Student: The target is aspartate kinase from Clostridia: MSKFNPVIKTCEDVTLIKLMNVPSDMVFIGEVFGKIAELSVDVNMISLSEKSNRSVLAFTVKDDDFIKTVEYTSKLKDGSVKPIVSSGNCIISIVDVAMENAPGVAARVFKTLAEANVQIMLITTSESQISVLVTRADFDDAVDSLSRQFV

The starting nanobody, numbered sequentially along its chain, is: QVQLVESGGGSVQAGGSLRLSCAASGSTSSIKGIGWFRQAPGKEREGVAALIPEFDTLYYANSVKGRFTVSLDNAKNTVYLQMNSLKPEDTALYYCAASLTLSPKILRNGNMDYWGQGTQVTVSA

Folding the sequences together gives this model.
């Protein structure tokens, strides 16, 4: 039997940055995150959504790193990229190395948060982790609901 | 010394649109962030949308993302809030607010230095 017994981890004071209409070119994307790394900014969640030759690049940084990050990203493509930002958010992560052998975890997460009337701003997954970004206002309800479901 | 004057509030049916204006005067060159807050009856005042002019950066509360748009007319020192697809839950007194400091938490009450007197928005079912 699977030994899926996850830990719930949380991170507060998180800023979501969305860059609209960026090139979907991986050299460009690599350059962006390379520059962010040079600024000593730690990036947690990354999402790239493509539509034709235009992409939405969304990623999270700590609130304290937001200003230097948007100062750089606002100058991309000669200032034609306008960052859209949401700050003071929270990441909730469900973590277990056994997750790759436990199908349906994401469905349980979505169902649990929907029943708690919690909106997900961003979600990322890996073989061992599902992370959701929620507002500070939804945070306590989201943690309580997920804890009941998975603990 | 900044003065903020809101206008454009009113009544509209659900699904409708309104455009709020906030005229800024006085020491407007010192403004680092400017935006909109709202307070519904019996609720705490909450941030709705804001911008940082220096970095052309936009903020939206999750509840209004995709429906509301904030913009700035530098020539008129006026910030707008375009509100589309209005819902009864959007009914509130809407305030313009300005900050003299850059902060990642621009949509929090405590980060604003100047406030307008508010303009009422009422959305009927």
């Amino acid at each position: 039997m699977s030994k899926f017994n996850p830990v719930i981890k949380t991170c507060e004071d998180v800023t979501l940055i969305k860059l609209m209409n960026v090139p979907s070119d991986m050299v460009f994307i690599g350059e962006v995150f390379g520059k962010i790394a040079e600024l000593s900014v730690d990036v947690n969640m990354i999402s790239l959504s493509e539509k034709s030759n235009r992409s939405v690049l969304a990623f999270t940084v700590k609130d304290d790193d937001f200003i230097k990050t948007v100062e750089y990203t606002s100058k991309l493509k000669d200032g034609s990229v306008k960052p859209i930002v949401s700050s003071g958010n929270c990441i909730i992560s469900i973590v277990d190395v056994a997750m790759e052998n436990a199908p349906g975890v994401a469905a349980r997460v979505f169902k649990t948060l929907a029943e708690a009337n919690v909106q997900i701003m961003l979600i990322t997954t890996s073989e061992s982790q599902i992370s959701v970004l929620v507002t500070r206002a939804d945070f306590d309800d989201a943690v309580d609901s997920l804890s009941r479901q998975f603990v | 010394q900044v003065q903020l004057v809101e206008s454009g509030g009113g009544s509209v049916q659900a699904g409708g649109s309104l455009r709020l204006s906030c005229a800024a005067s006085g020491s407007t060159s010192s403004i680092k962030g400017i935006g909109w807050f709202r307070q519904a009856p019996g609720k705490e005042r909450e941030g709705v949308a804001a911008l940082i002019p220096e970095f052309d950066t936009l903020y939206y509360a999750n509840s209004v993302k995709g429906r509301f748009t904030v913009s700035l007319d530098n020539a008129k020192n006026t910030v707008y809030l375009q509100m589309n697809s209005l819902k009864p839950e959007d009914t509130a007194l809407y305030y313009c607010a300005a900050s003299l400091t850059l902060s990642p938490k621009i949509l929090r009450n405590g980060n604003m230095d100047y406030w307008g007197q508010g303009t009422q928005v009422t959305v009927s079912a």

Tutor: Every structure and outcome here is a computed prediction about the binding interface, not a measurement.

Student: If the I52T/T57Y/Y59L variant were made, would it lose grip on the target?

Tutor: Yes, its predicted grip loosens drastically. In the starting CDR2 loop, Ile52 and Tyr59 rest against the target's Phe66, while Thr57 and Tyr59 touch its Val85. The candidate has no reliable docked arrangement. Reshaping so much of this hydrophobic contact probably spoils the fit, but no single mutation can be blamed.

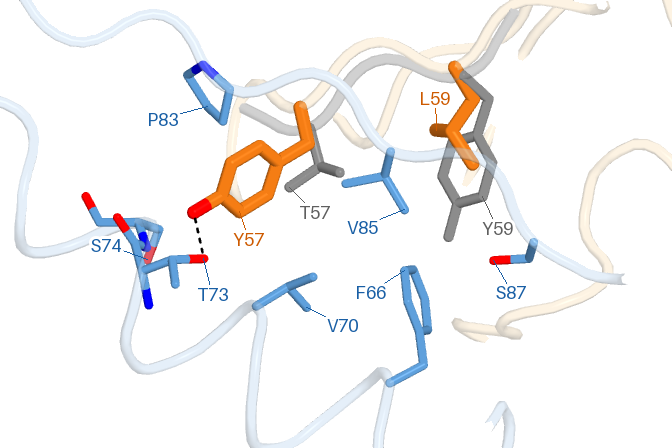
T57Y and Y59L near the target's Phe66, Val70 and Val85, with old side chains gray, new ones orange and target residues blue. Only one of the repeated predictions is pictured each time, with dashes for its possible hydrogen bonds; the text counts only contacts that most of the models share.

Student: What does D56G do to the binder's affinity?

Tutor: Nothing meaningful; predicted affinity holds steady, so the parent stays. Asp56 forms a salt bridge with the target's Lys82, whereas glycine only grazes Lys82 and Pro83. The binder's Asn62 also leaves the target's Thr135. Neither lost contact appears essential.

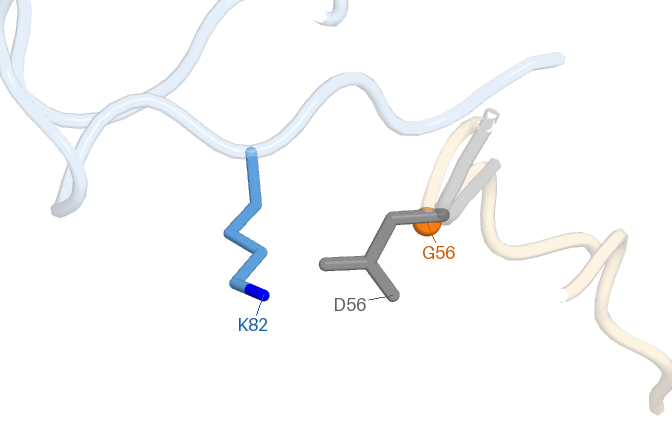
D56G beside the target's Lys82.

Student: Does P104T hurt binding?

Tutor: Yes, it is predicted to hurt severely. Pro104, in CDR3, sits against the target's Asp63 and Phe66, and its backbone hydrogen-bonds to Ser87. With threonine, no dependable binding mode emerges. Proline's ring may both fit this spot and hold the loop in shape.

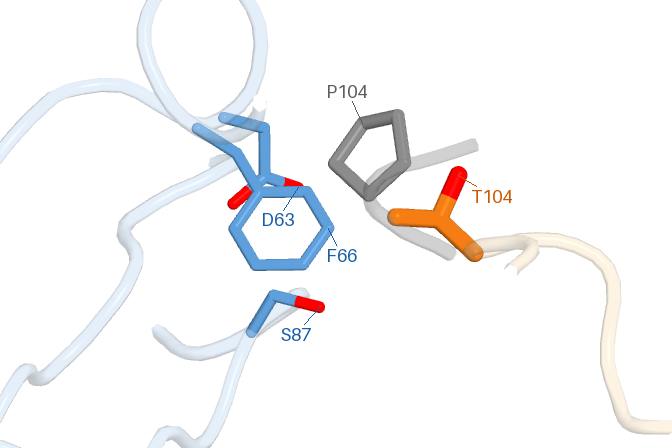
P104T with the target's Asp63, Phe66 and Ser87.

Student: Would D56N/L58I/P104A loosen the grip?

Tutor: Yes, greatly in the prediction, and the binder's placement becomes uncertain. The mutations remove the Asp56 charge and the Pro104 ring, and alter Leu58, which touches the target's Ile84 and makes backbone hydrogen bonds with its Pro83 and Val85. Losing proline is a plausible cause, though it isn't isolated here.

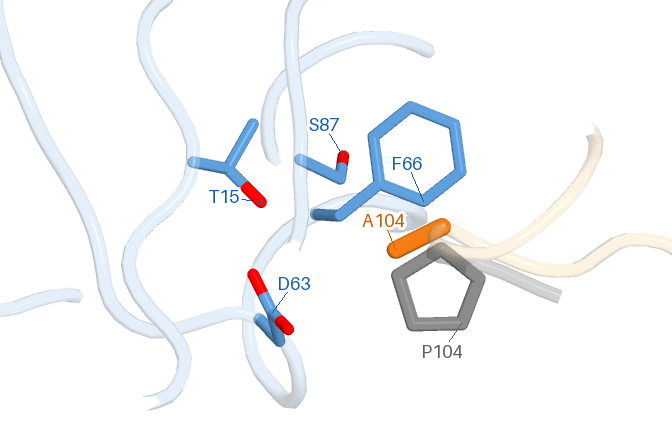
P104A near the target's Asp63, Phe66 and Ser87.

Student: How does T57P affect affinity?

Tutor: It lowers predicted affinity sharply. Thr57 lies against the target's Val85, but the proline candidate finds no convincing position. Proline restricts the backbone, and may distort the stretch where neighboring Leu58 pairs with the target's strand.

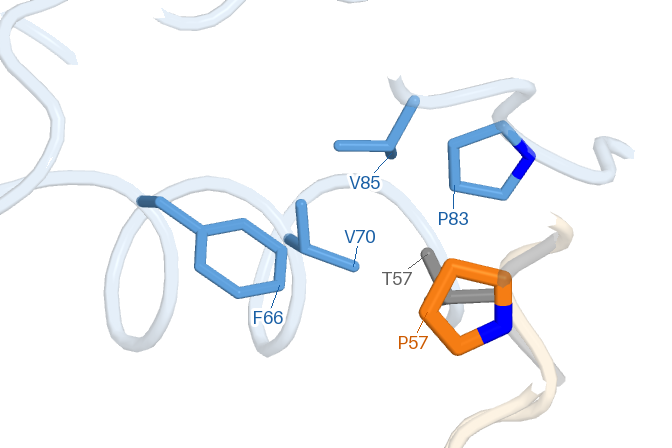
T57P among the target's Phe66, Val70, Pro83 and Val85.

Student: Is T57V harmful to binding?

Tutor: No, it is predicted to help, and this candidate becomes the parent. Valine keeps threonine's branched shape but replaces the hydroxyl with a methyl. It retains the target's Val85 and also reaches Phe66, Val70 and Pro83, a nonpolar pocket that probably prefers the methyl. The binder's Asn62 loses contact with the target's Thr135.

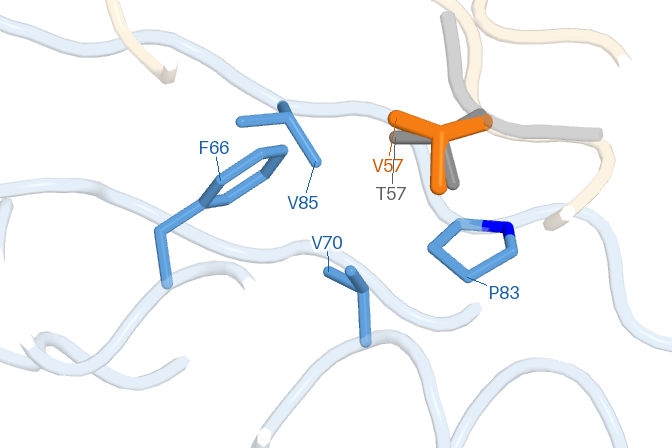
T57V with the target's Phe66, Val70, Pro83 and Val85.

Student: Would the L58E/Y59N variant lose grip?

Tutor: Yes, its modelled grip loosens. Glu58 gains a salt bridge to the target's Lys82 and keeps the backbone bond to Val85, but loses the one to Pro83. Asn59 still touches Val85 but lacks tyrosine's contact with Phe66, and the binder's Val57 slips off Pro83. The new charge pair apparently cannot offset these losses.

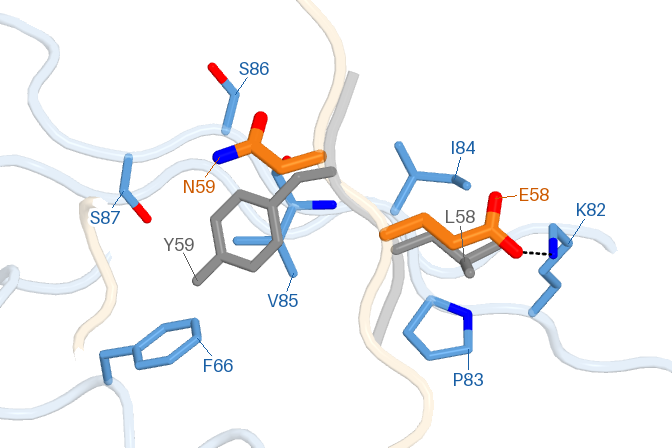
L58E and Y59N near the target's Phe66, Lys82, Pro83 and Val85.

Student: What does F55Y/D56G/N111A do to affinity?

Tutor: It raises predicted affinity, and all three mutations pass into the new parent. Phe55 lies along the target's helix at Ile67, Val70 and Glu71; tyrosine trades Ile67 for Ser74. Gly56 gives up the bridge to the target's Lys82, the binder's Tyr59 leaves Phe66, and position 111 has no lasting contact either way. Tyrosine's polar tip may suit the area around Ser74, but the credit cannot be divided.

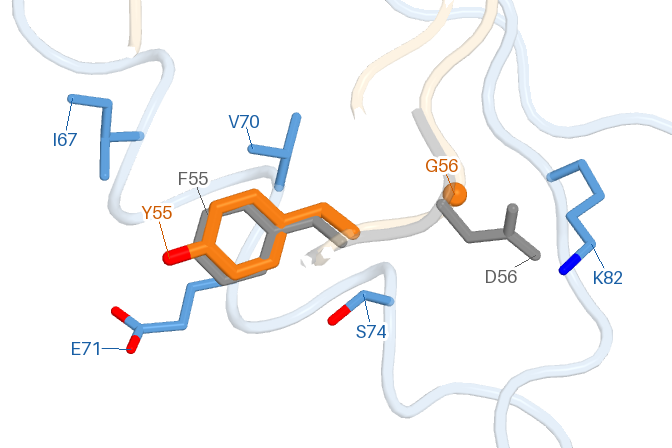
F55Y and D56G with the target's Val70, Glu71, Ser74 and Lys82.

Student: Does L58Q hurt binding?

Tutor: Yes, the prediction is weaker binding. Glutamine preserves both backbone bonds but loses leucine's packing against the target's Ile84. Elsewhere, the binder's Tyr59 regains Phe66, while its Lys105 loses a salt bridge to the target's Asp63. This suggests that the nonpolar side chain at 58 matters as well as its backbone.

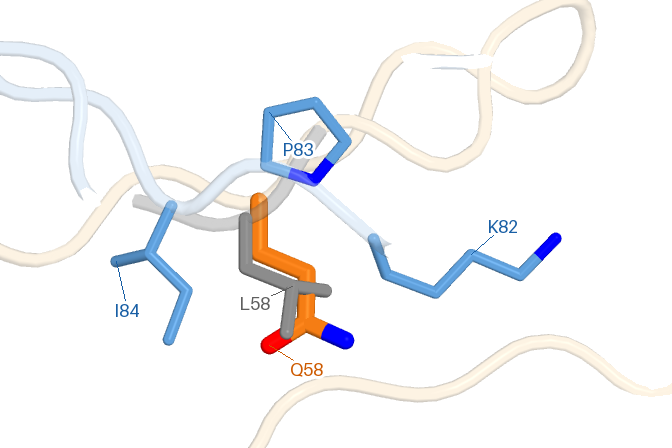
L58Q near the target's Lys82, Pro83 and Ile84.

Student: With L58V/P104I, would the binder lose grip?

Tutor: Yes, the expected loss is large, with no trustworthy docked structure. Leu58's pairing with the target's strand and Pro104's seat on its Phe66 are both at stake. The replacements are hydrophobic, so shape probably matters at one or both sites.

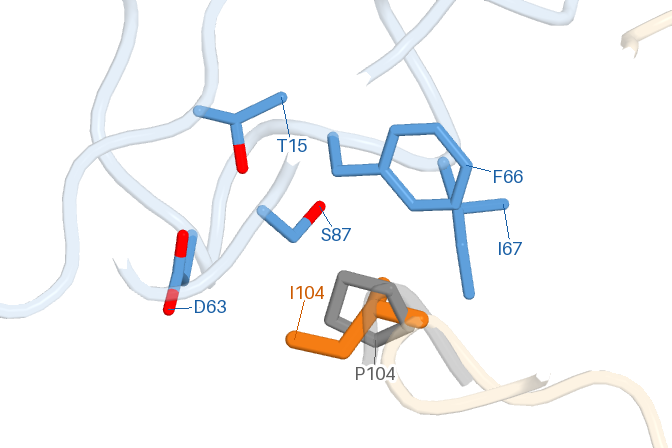
P104I near the target's Asp63, Phe66 and Ser87.

Student: What happens to affinity with K105R/R108E?

Tutor: Predicted affinity rises, and this becomes the parent. Like Lys105, Arg105 forms salt bridges with the target's Asp13 and Asp63, and it also lies against Gly88. Arg108 merely brushes the target's Gly88 and Arg136, and Glu108 makes no stable contact. Arginine's broad head may fit better at 105, or removing a positive charge near Arg136 may help; the two effects aren't separated.

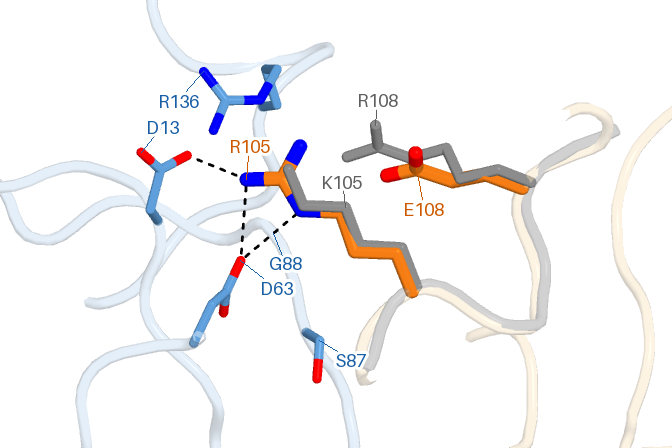
K105R and R108E with the target's Asp13, Asp63, Gly88 and Arg136.

Student: Does G56M harm binding?

Tutor: Yes, computed binding weakens. Methionine leans on the target's Lys82, which glycine hardly reaches, so the contacts don't explain the decline. Perhaps this part of the loop takes a shape that glycine and aspartate adopt more easily.

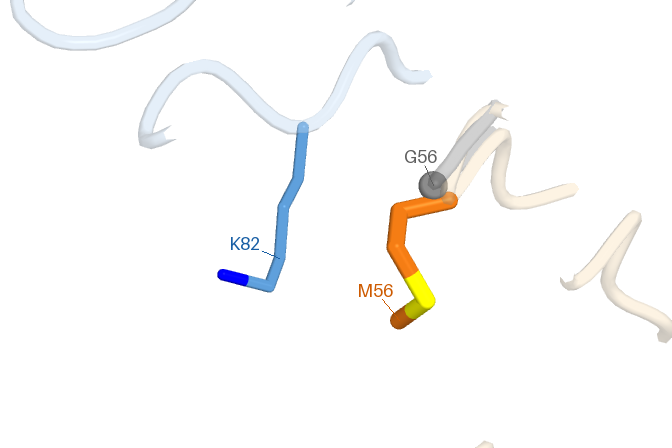
G56M beside the target's Lys82.

Student: Would T101R cost the binder any grip?

Tutor: No, its predicted grip stays about the same, and the parent is kept. Neither threonine nor arginine at this CDR3 position holds a contact with the target, which probably explains the tolerance.

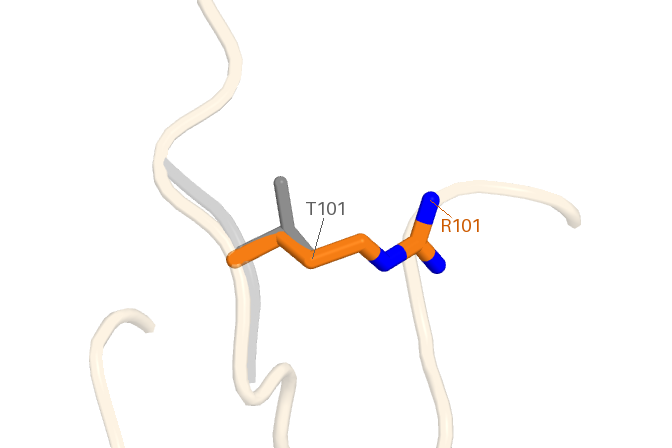
T101R, with no target residue close enough to show.

Student: What does Y55L do to affinity?

Tutor: It lowers modelled affinity a great deal. Tyr55 spans the target's Val70, Glu71 and Ser74, whereas leucine keeps only Glu71. It seems too short to cover the helix as a flat ring does.

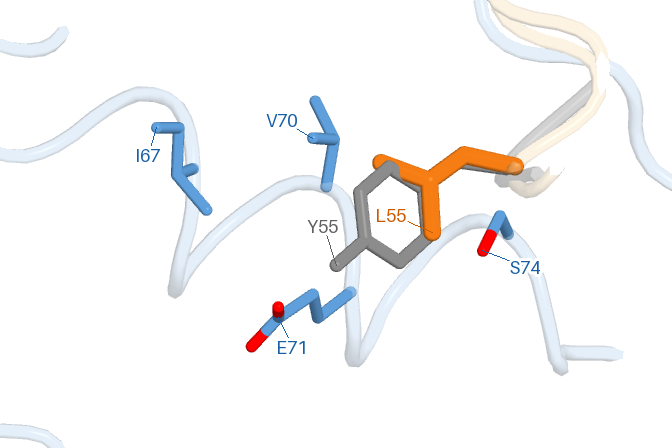
Y55L against the target's Val70, Glu71 and Ser74.

Student: Does T101R/M112Y hurt binding?

Tutor: Yes, heavily, according to the prediction. Neither position steadily touches the target before or after. Yet the binder's Tyr55 loses the target's Val70 while gaining a hydrogen bond to Glu71, and Val57 loses Phe66. Since T101R alone is neutral, M112Y is the likely cause, perhaps by disturbing how the nanobody supports its loops.

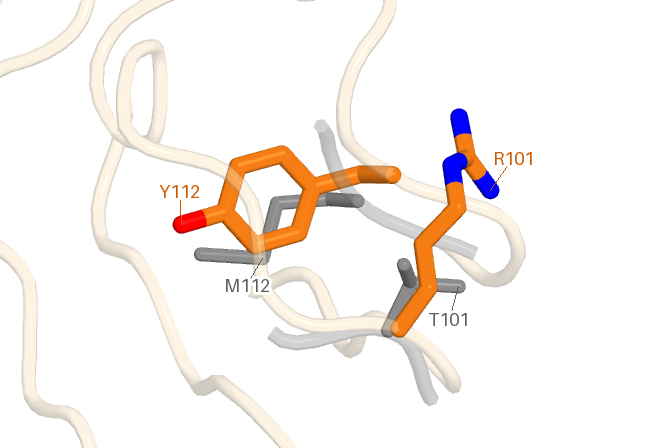
T101R and M112Y, with no target residue near enough to draw.

Student: If P104H were made, would the grip loosen?

Tutor: Yes, the predicted grip is far looser. Histidine keeps proline's contacts with the target's Asp63 and Phe66 and the backbone bond to Ser87, and even adds packing against Ser87. The contacts therefore don't account for the loss. As with the other replacements here, the loop may miss proline's rigidity and compact shape.

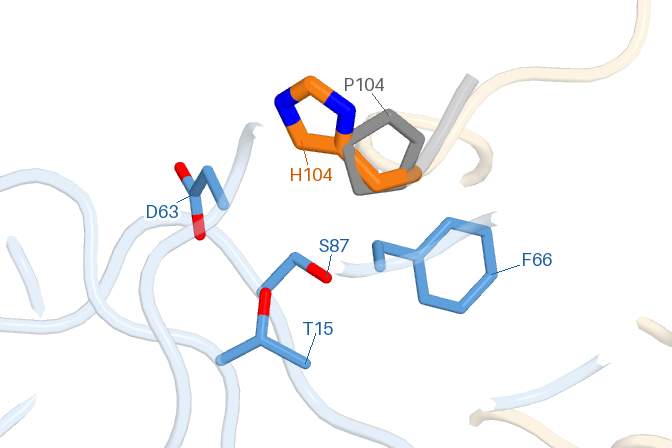
P104H with the target's Asp63, Phe66 and Ser87.

Student: How does Y55W change affinity?

Tutor: Predicted affinity falls steeply. Tryptophan keeps tyrosine's contacts with the target's Val70, Glu71 and Ser74 and adds Ile67. However, the binder's Val57 loses the target's Phe66, and Leu58 loses Ile84. The larger ring probably pushes the rest of CDR2 out of place.

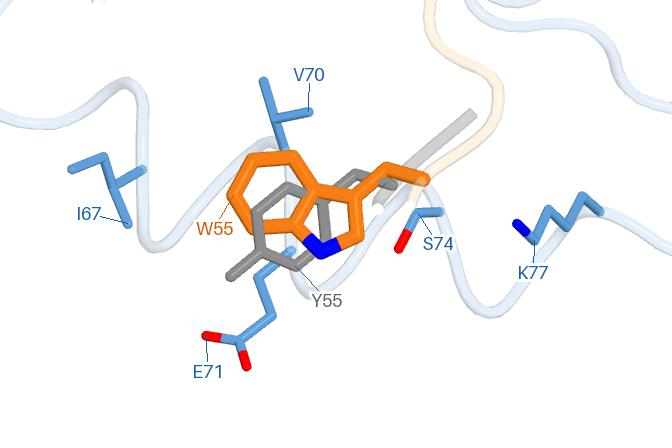
Y55W along the target's Ile67, Val70, Glu71 and Ser74.

Student: Which design comes out best overall?

Tutor: The one carrying F55Y/D56G/T57V/K105R/R108E/N111A, which has a confidently modelled interface and is predicted to bind far better than the start: QVQLVESGGGSVQAGGSLRLSCAASGSTSSIKGIGWFRQAPGKEREGVAALIPEYGVLYYANSVKGRFTVSLDNAKNTVYLQMNSLKPEDTALYYCAASLTLSPRILENGAMDYWGQGTQVTVSA

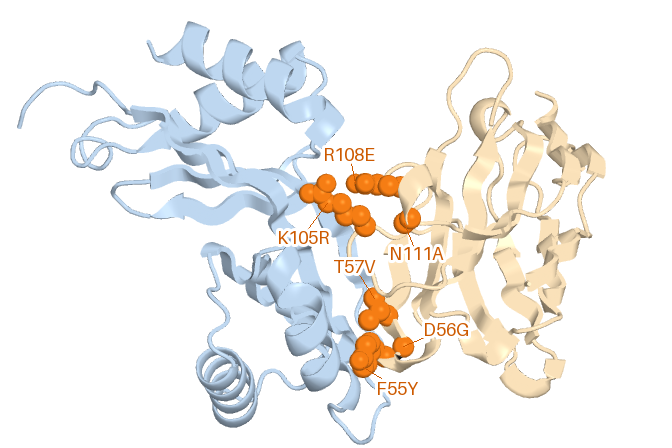
The final complex, with the target pale blue, the binder pale orange and side chains that differ from the start as orange spheres.

Student: So what does this target want from a binder?

Tutor: The predictions favor a close nonpolar fit around the target's Phe66, Val70 and Val85, with a small branched valine at binder position 57. The binder's Ile52, Tyr59 and Leu102 also pack in this region, though none is varied alone. Position 55 suits a single aromatic ring along the target's helix, with tyrosine in the best design. Leu58 supplies backbone pairing with the target's Pro83 and Val85, plus packing on Ile84.

In CDR3, the predictions favor proline at 104, against the target's Phe66, and a positive side chain at 105, arginine in the best design, facing Asp13 and Asp63. A salt bridge to the target's Lys82 looks dispensable.

They argue against replacing the binder's Pro104, and against proline at 57, polar side chains at 58, leucine or tryptophan at 55, methionine at 56 and probably tyrosine at 112. An added contact is a poor trade when it unsettles the packing around it.